# Reading an antibody interface on a cupin protein

The target, a cupin domain-containing protein from Geminicoccus (possibly one domain of it): MTNPRPQAFDPDLAIPPEGEATLEGYASDDGVLTTGTWTHAGGRLSAEFAYDEVCILLSGHVRLTDHSGYTAEFKAGETFVIPKGFKGTWETIEPVLKHYVIFDPSRKTS

The starting antibody Fv: VH: QVQLQQSGAELVRPGTSVKVSCKASGYTFKYSPMQWIKQRPGQGLEWIGVIYYDYGITDYNANFKGKATLTADKSSSIVYMQLSSLTSDDSAVYFCARDEGGDPELKEYWGQGTTLTVSS VL: DVVMTQTPLSLPVSLGDQASISCSSSQSLNSPRFPPFLHWYLQKPGQSPKLLIYKVSNRASGVPDRFSGSGSGTYFTLKISRVEAEDLGVYFCSQSLFIPPTFGGGTKLEIK

In silico complex, binder last:
Amino acid sequence: MTNPRPQAFDPDLAIPPEGEATLEGYASDDGVLTTGTWTHAGGRLSAEFAYDEVCILLSGHVRLTDHSGYTAEFKAGETFVIPKGFKGTWETIEPVLKHYVIFDPSRKTS
Amino acid sequence: QVQLQQSGAELVRPGTSVKVSCKASGYTFKYSPMQWIKQRPGQGLEWIGVIYYDYGITDYNANFKGKATLTADKSSSIVYMQLSSLTSDDSAVYFCARDEGGDPELKEYWGQGTTLTVSS
Amino acid sequence: DVVMTQTPLSLPVSLGDQASISCSSSQSLNSPRFPPFLHWYLQKPGQSPKLLIYKVSNRASGVPDRFSGSGSGTYFTLKISRVEAEDLGVYFCSQSLFIPPTFGGGTKLEIK
Repeated sequence: MTNPRPQAFDPDLAIPPEGEATLEGYASDDGVLTTGTWTHAGGRLSAEFAYDEVCILLSGHVRLTDHSGYTAEFKAGETFVIPKGFKGTWETIEPVLKHYVIFDPSRKTS
Repeated sequence: QVQLQQSGAELVRPGTSVKVSCKASGYTFKYSPMQWIKQRPGQGLEWIGVIYYDYGITDYNANFKGKATLTADKSSSIVYMQLSSLTSDDSAVYFCARDEGGDPELKEYWGQGTTLTVSS
Repeated sequence: DVVMTQTPLSLPVSLGDQASISCSSSQSLNSPRFPPFLHWYLQKPGQSPKLLIYKVSNRASGVPDRFSGSGSGTYFTLKISRVEAEDLGVYFCSQSLFIPPTFGGGTKLEIK
């Protein structure tokens, strides 16, 4: 059997003038753990997380607001977790470049 | 049983203000954001904004900034929408509704609507 | 803002017919991050809108299985397999992925 090898995250995904972009990275064989890079130029999105996501914010400024109105903000250099069950709004205040790690046991292939 | 009961129809003059209420019953108000939607005759539905009751956070459609103001009375579970500087373009039916991004297990509920007529 | 365009504007039918209503969006509603927040409402005369289908294909509580939704990206369809009198009214699609949420202009389902 071939030994699995370490993979780097790709930090070089361009932020488009508008909208978002994703570069998928590692995925475990069962799909439970996935990684990648995400960019978002600005604006507000509804968000419903059915999984846990670790966000490693390389550049930008983001505001997350839940359905009670609780608000948290994160800036470049911060790492944060969006826990499974979060529902609310993702606001990209300054253009975002982030690495992500998703843990989603429901993705397990049969 | 969740109910959203809105205040009655309004007939008002241009240049004035009006305040429409929406009373929620049958759930904890602080867990359910309240949206407001405008429907003009012959035109579709237009989102006005949402109020997140517990922290007093509001978010508005840019088209309604300066026109609509959302507030809440935490003790009575009533949300208010004030419309200012009224014109004939504000004549419409206004609905309150639960935020769709809230708890989907509680289903989506709409108030019965409040008709506003702005007449000179 | 995302523009939602419905066709047809009016859909005359006979009871028992199959009906199909289309909705397109000016931007893709697909996201690797978020589920497609595309919904369908029915508004009967003198009533508030009622949620019919949420997130493309999920029927709301109490909605008969003759209603089905499908689609992805920028194009979505609501189908009624056998139209009944209680199905008459105006149908709206909406998207709530992008803020502000936006609605289609409506499709009136009516008897020929």

Residues marked VH or VL are the binder's, numbered sequentially along each chain; all others are the target's. VL lies along the Arg44–Phe49 strand and reaches toward Trp38, Glu53 and Lys98, while VH meets the His67–Gly69 turn. All structures and outcomes here are computed, not measured.

## The Ser46 strand and its surroundings

Problem: Where does VH Ile57→Asn / VL Phe37→Lys stand relative to the starting design?

Solution: Far ahead in predicted binding, so it becomes the current lead. VH Asn57 still touches Gly69 and adds a hydrogen bond to its backbone. VL Lys37 keeps the packing on Ser46 and Glu48 and hydrogen-bonds to Ser46. Both supply donors the old side chains lacked, and either could be responsible.

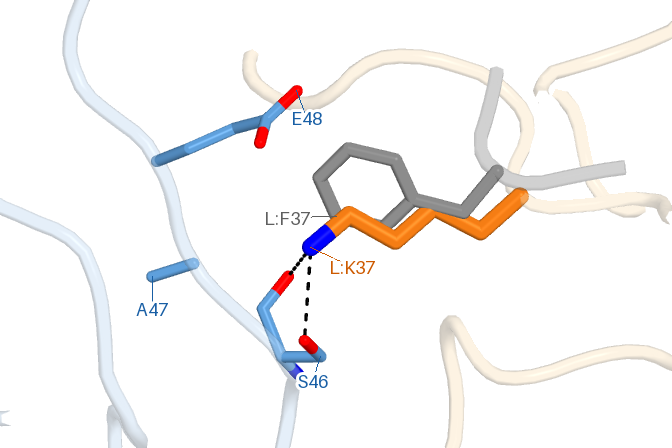
VL Phe37→Lys beside Ser46, Ala47 and Glu48, with the old side chain gray, the new one orange and the target blue. Dashes in these pictures mark polar contacts in a single prediction; a bond that most other predictions lack is treated as absent in the text.

Problem: Does VL Leu97→Glu make the antibody bind better?

Solution: No, predicted binding is far worse. The backbone hydrogen bond to Ser46 survives, but packing on Leu45 disappears, and VL Arg33 loses its salt bridge with Glu53. A carboxylate is probably a poor partner for hydrophobic Leu45.

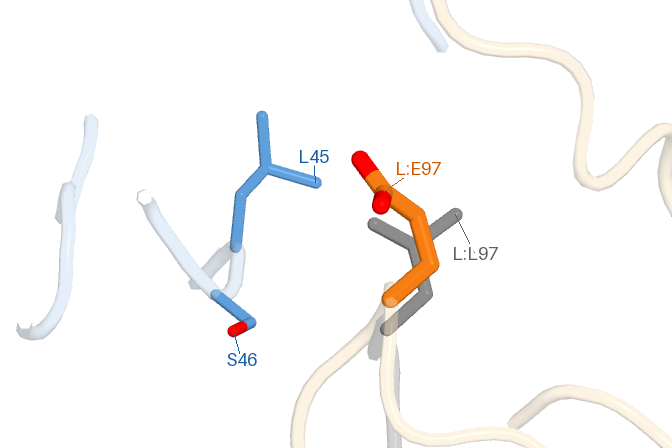
VL Leu97→Glu beside Leu45 and Ser46.

Problem: Should we expect VL Arg33→Glu to boost binding?

Solution: No, expect little change, and the current lead stays. Arginine pairs with Glu53 but sits near the like charge of Lys98; glutamate pairs with Lys98 but sits near Glu53. Both touch Trp38. Each charge seems to find one attraction and one repulsion.

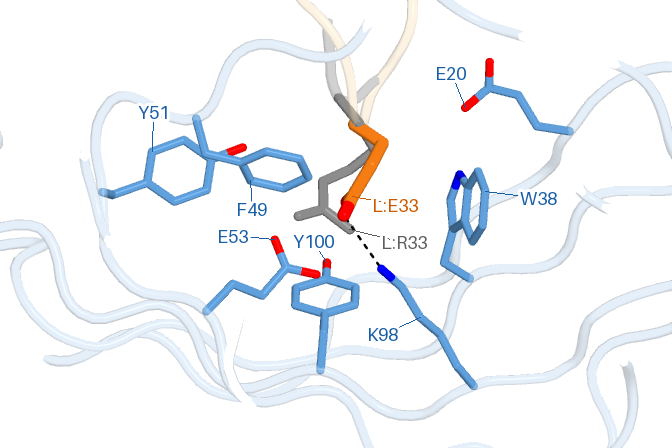
VL Arg33→Glu among Trp38, Glu53 and Lys98.

Problem: Is VH Gly101→Ser / VL Leu97→Ile an upgrade?

Solution: No, it is a predicted downgrade. VH Ser101 makes no lasting contact where glycine only grazed His67 and Lys87. VL Ile97 keeps the Ser46 backbone bond but loses Leu45. Shape may matter as well as hydrophobicity, though the edits cannot be separated.

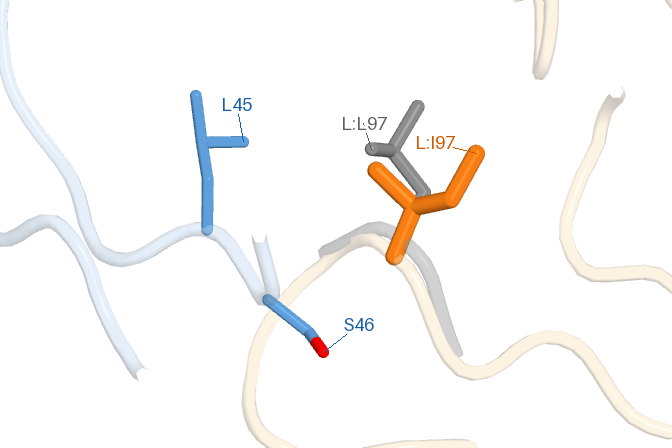
VL Leu97→Ile beside Leu45 and Ser46.

Problem: Would VL Leu97→Tyr / Phe98→Met be preferred over the current lead?

Solution: Yes, it is modelled to bind better, and both edits carry forward. VL Tyr97 retains Leu45 and Ser46 while reaching Glu20, adding packing and a hydrogen bond. VL Met98 only brushes Leu45, where phenylalanine rested against it. The contacts point to tyrosine, but this pair alone cannot establish that.

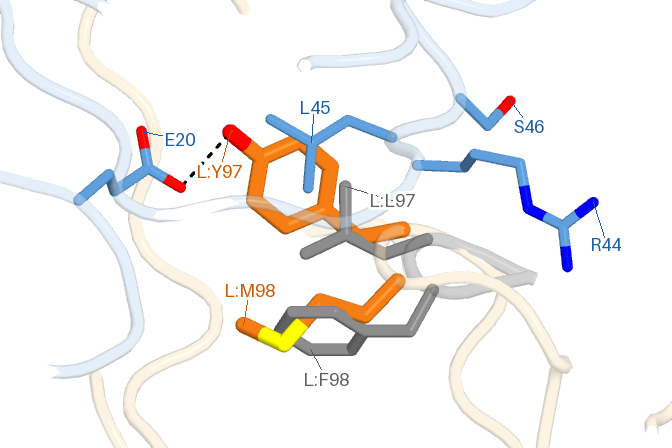
VL Leu97→Tyr / Phe98→Met near Glu20, Arg44, Leu45 and Ser46.

## Around CDR-L1

Problem: Where does VL Phe34→Tyr stand against the current lead?

Solution: About level in predicted binding, so it is not kept. Phenylalanine lies against Ala47 and Glu48, whereas tyrosine only skims Glu48 and its hydroxyl gains no bond to the target. The contacts do not explain why the lost packing costs so little.

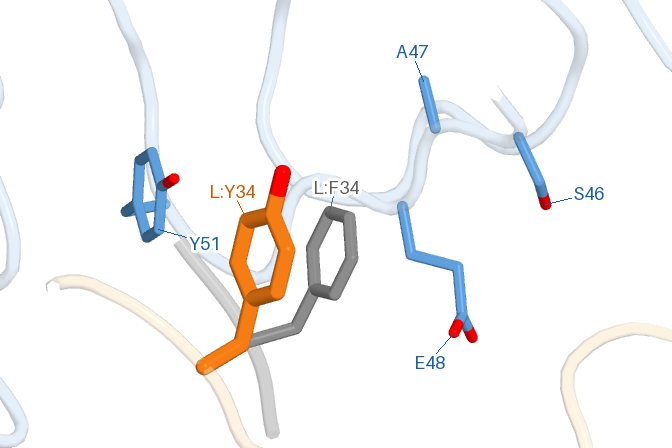
VL Phe34→Tyr beside Ala47 and Glu48.

Problem: Does VL Pro32→Leu improve binding?

Solution: Yes, predicted binding rises, and this variant becomes the current lead. Proline makes only glancing contact with Thr22 and Tyr51, while leucine settles against Tyr100. A longer hydrophobic side chain plausibly reaches that aromatic ring more easily.

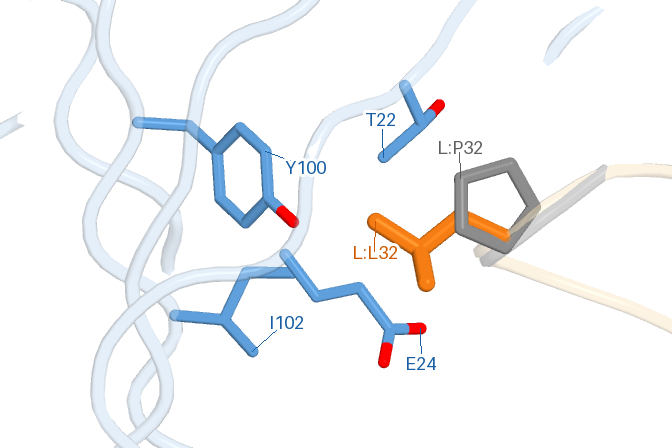
VL Pro32→Leu near Thr22, Glu24, Tyr100 and Ile102.

## The His67 turn and the VL contacts

Problem: Should we expect a boost from VH Tyr52→Gly / VL Tyr97→Val?

Solution: No, expect a steep decline. VH Tyr52 covers Thr65, His67, Ser68 and Gly69; glycine hardly reaches His67. VL Val97 keeps the Ser46 backbone bond but loses Glu20 and Leu45. Removing both rings probably leaves both patches poorly covered.

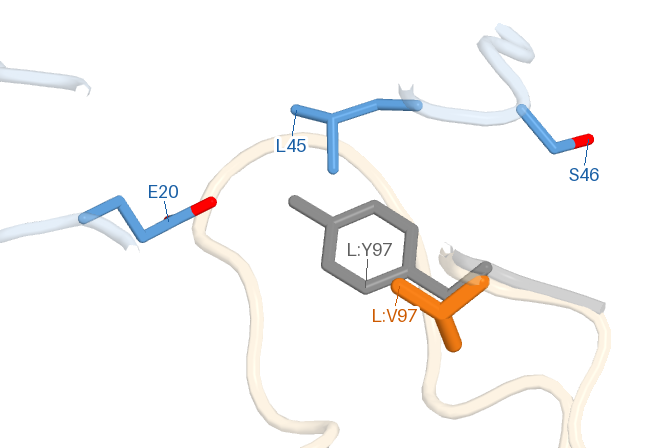
VL Tyr97→Val near Glu20, Leu45 and Ser46.

Problem: Is VH Tyr31→Arg / VL Lys37→Phe an upgrade?

Solution: Yes, a predicted upgrade, and both edits join the current lead. VH Arg31, like the tyrosine, only grazes the His67 turn. The restored VL Phe37 gives up lysine's hydrogen bonds but packs on Ser46 as well as Glu48, and VL Arg33 gains packing on Trp38 and Glu53. Neither edit is isolated, but lysine's bonds appear dispensable.

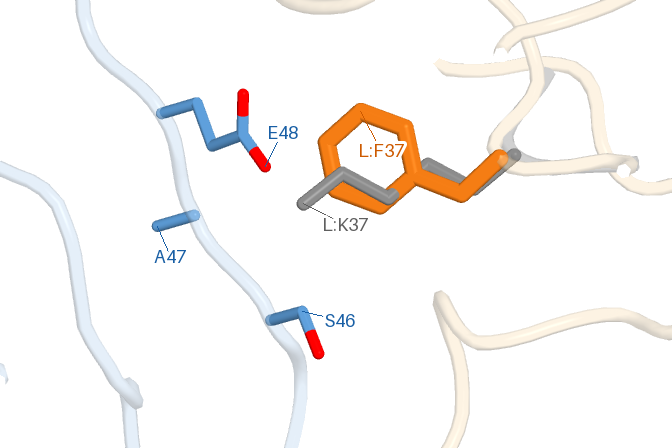
VL Lys37→Phe beside Ser46, Ala47 and Glu48.

Problem: Would VH Asn57→Leu / VL Arg33→Met be preferred for engaging the target?

Solution: No, the current lead is predicted to bind better. VH Leu57 touches Gly69 but cannot hydrogen-bond through its side chain. VL Met33 lies along Ala47–Phe49, giving up Trp38, the Tyr51 backbone bond and the Glu53 salt bridge. Lost polar contacts at either position could explain the drop.

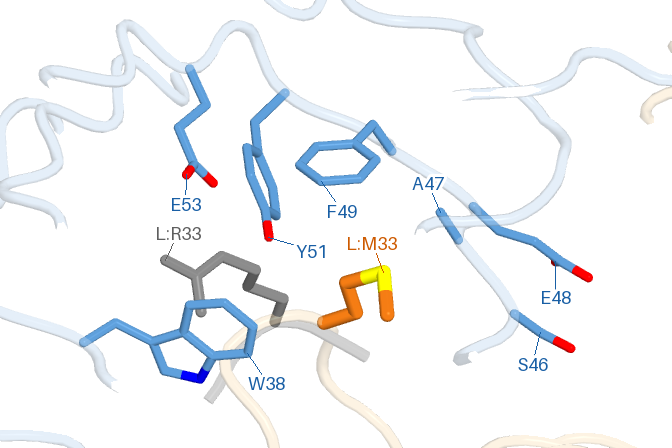
VL Arg33→Met near Trp38, Ala47, Phe49, Tyr51 and Glu53.

Problem: Where does VH Tyr52→Phe / Tyr55→Ser stand against the current lead?

Solution: Behind it in predicted binding. VH Phe52 still covers His67–Gly69 but loses Thr65. VH Ser55 hydrogen-bonds to the Ser68 backbone and touches Gly69, yet lacks tyrosine's packing on Ser68 and Tyr70. Together, the smaller residues seem to cover too little of the turn.

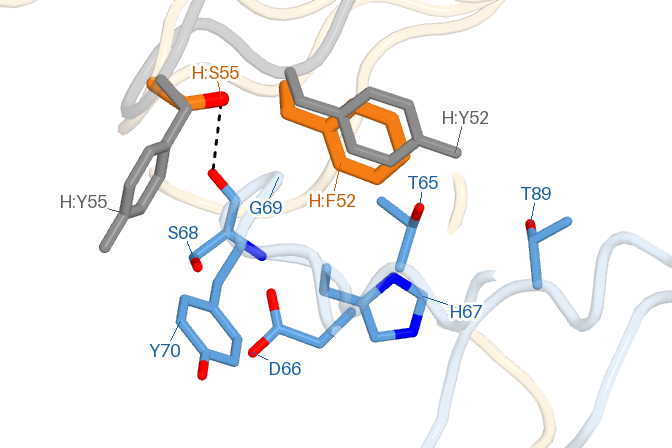
VH Tyr52→Phe / Tyr55→Ser along Thr65–Tyr70.

## Near Glu20, Glu48 and Glu53

Problem: Does VL Arg33→Leu / Tyr97→His improve binding?

Solution: No, modelled binding falls sharply. VL Leu33 keeps Trp38 and the Tyr51 backbone bond but loses the salt bridge, and it touches Tyr100 while VL Leu32 loses that contact. VL His97 retains Leu45 and Ser46 but misses Glu20, perhaps because it is shorter than tyrosine. Either edit may contribute.

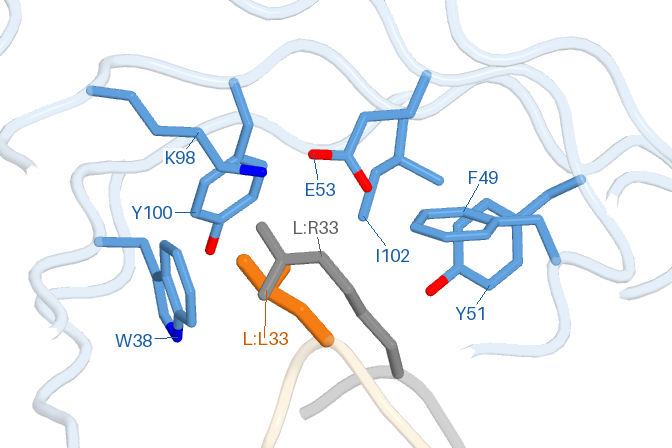
VL Arg33→Leu among Trp38, Tyr51, Glu53 and Tyr100.

Problem: Should we expect VL Tyr97→Leu to boost binding?

Solution: No, expect a large decline. Leucine keeps Leu45 and the Ser46 backbone bond, but both the packing and the hydrogen bond with Glu20 vanish. This single edit isolates tyrosine's value in the current lead and suggests that reaching Glu20 is the reason.

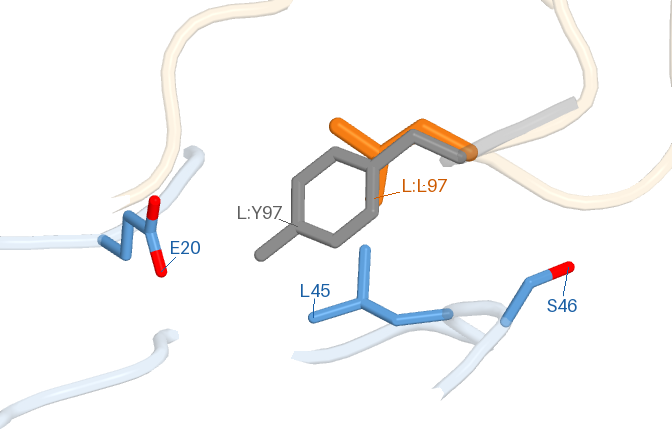
VL Tyr97→Leu near Glu20, Leu45 and Ser46.

Problem: Is VH Ser32→Gly / VL Phe34→Arg an upgrade?

Solution: No, the prediction is a downgrade. VH Gly32 loses a faint contact with His67. VL Arg34 trades packing across Ala47–Phe49 for a hydrogen bond to the Glu48 backbone, without forming a salt bridge. That may be a poor exchange, but VH Tyr52 and VH Tyr55 also lose contacts, so the cause is uncertain.

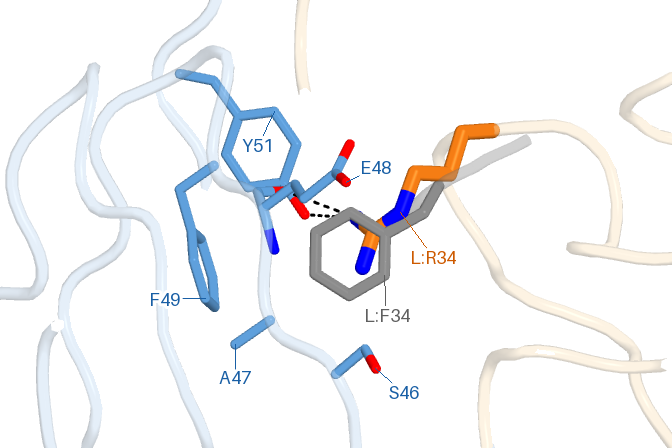
VL Phe34→Arg beside Ala47, Glu48 and Phe49.

## What this target wants

The best design carries VH Tyr31→Arg / Ile57→Asn and VL Pro32→Leu / Leu97→Tyr / Phe98→Met. It is predicted to bind far better than the start, with a confidently modelled interface.

Its sequence: VH: QVQLQQSGAELVRPGTSVKVSCKASGYTFKRSPMQWIKQRPGQGLEWIGVIYYDYGNTDYNANFKGKATLTADKSSSIVYMQLSSLTSDDSAVYFCARDEGGDPELKEYWGQGTTLTVSS VL: DVVMTQTPLSLPVSLGDQASISCSSSQSLNSLRFPPFLHWYLQKPGQSPKLLIYKVSNRASGVPDRFSGSGSGTYFTLKISRVEAEDLGVYFCSQSYMIPPTFGGGTKLEIK

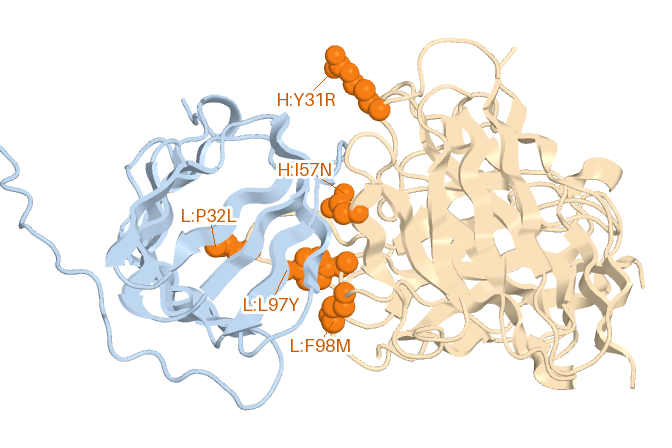
The final complex, with the target pale blue, the binder pale orange and side chains that differ from the start as orange spheres.

The predictions most clearly favor tyrosine at VL 97, spanning Leu45 and Glu20, and leucine at VL 32, against Tyr100. Along the strand, they retain backbone hydrogen bonds from VL Ser96, Tyr97 and Ile99, aromatic packing from VL Phe34 and Phe37, and salt bridges from VL Lys55 to Glu48 and VH Asp59 to Arg44.

Paired edits suggest, less firmly, keeping tyrosines at VH 52 and 55 over the His67 turn and a hydrogen-bond donor at VH 57 for Gly69. VL 33 tolerates either arginine or glutamate between Glu53 and Lys98, whereas both variants with a hydrophobic residue there fare worse.

Above all, the predictions disfavor an acidic or shorter residue at VL 97, where keeping the backbone bond to Ser46 is not enough.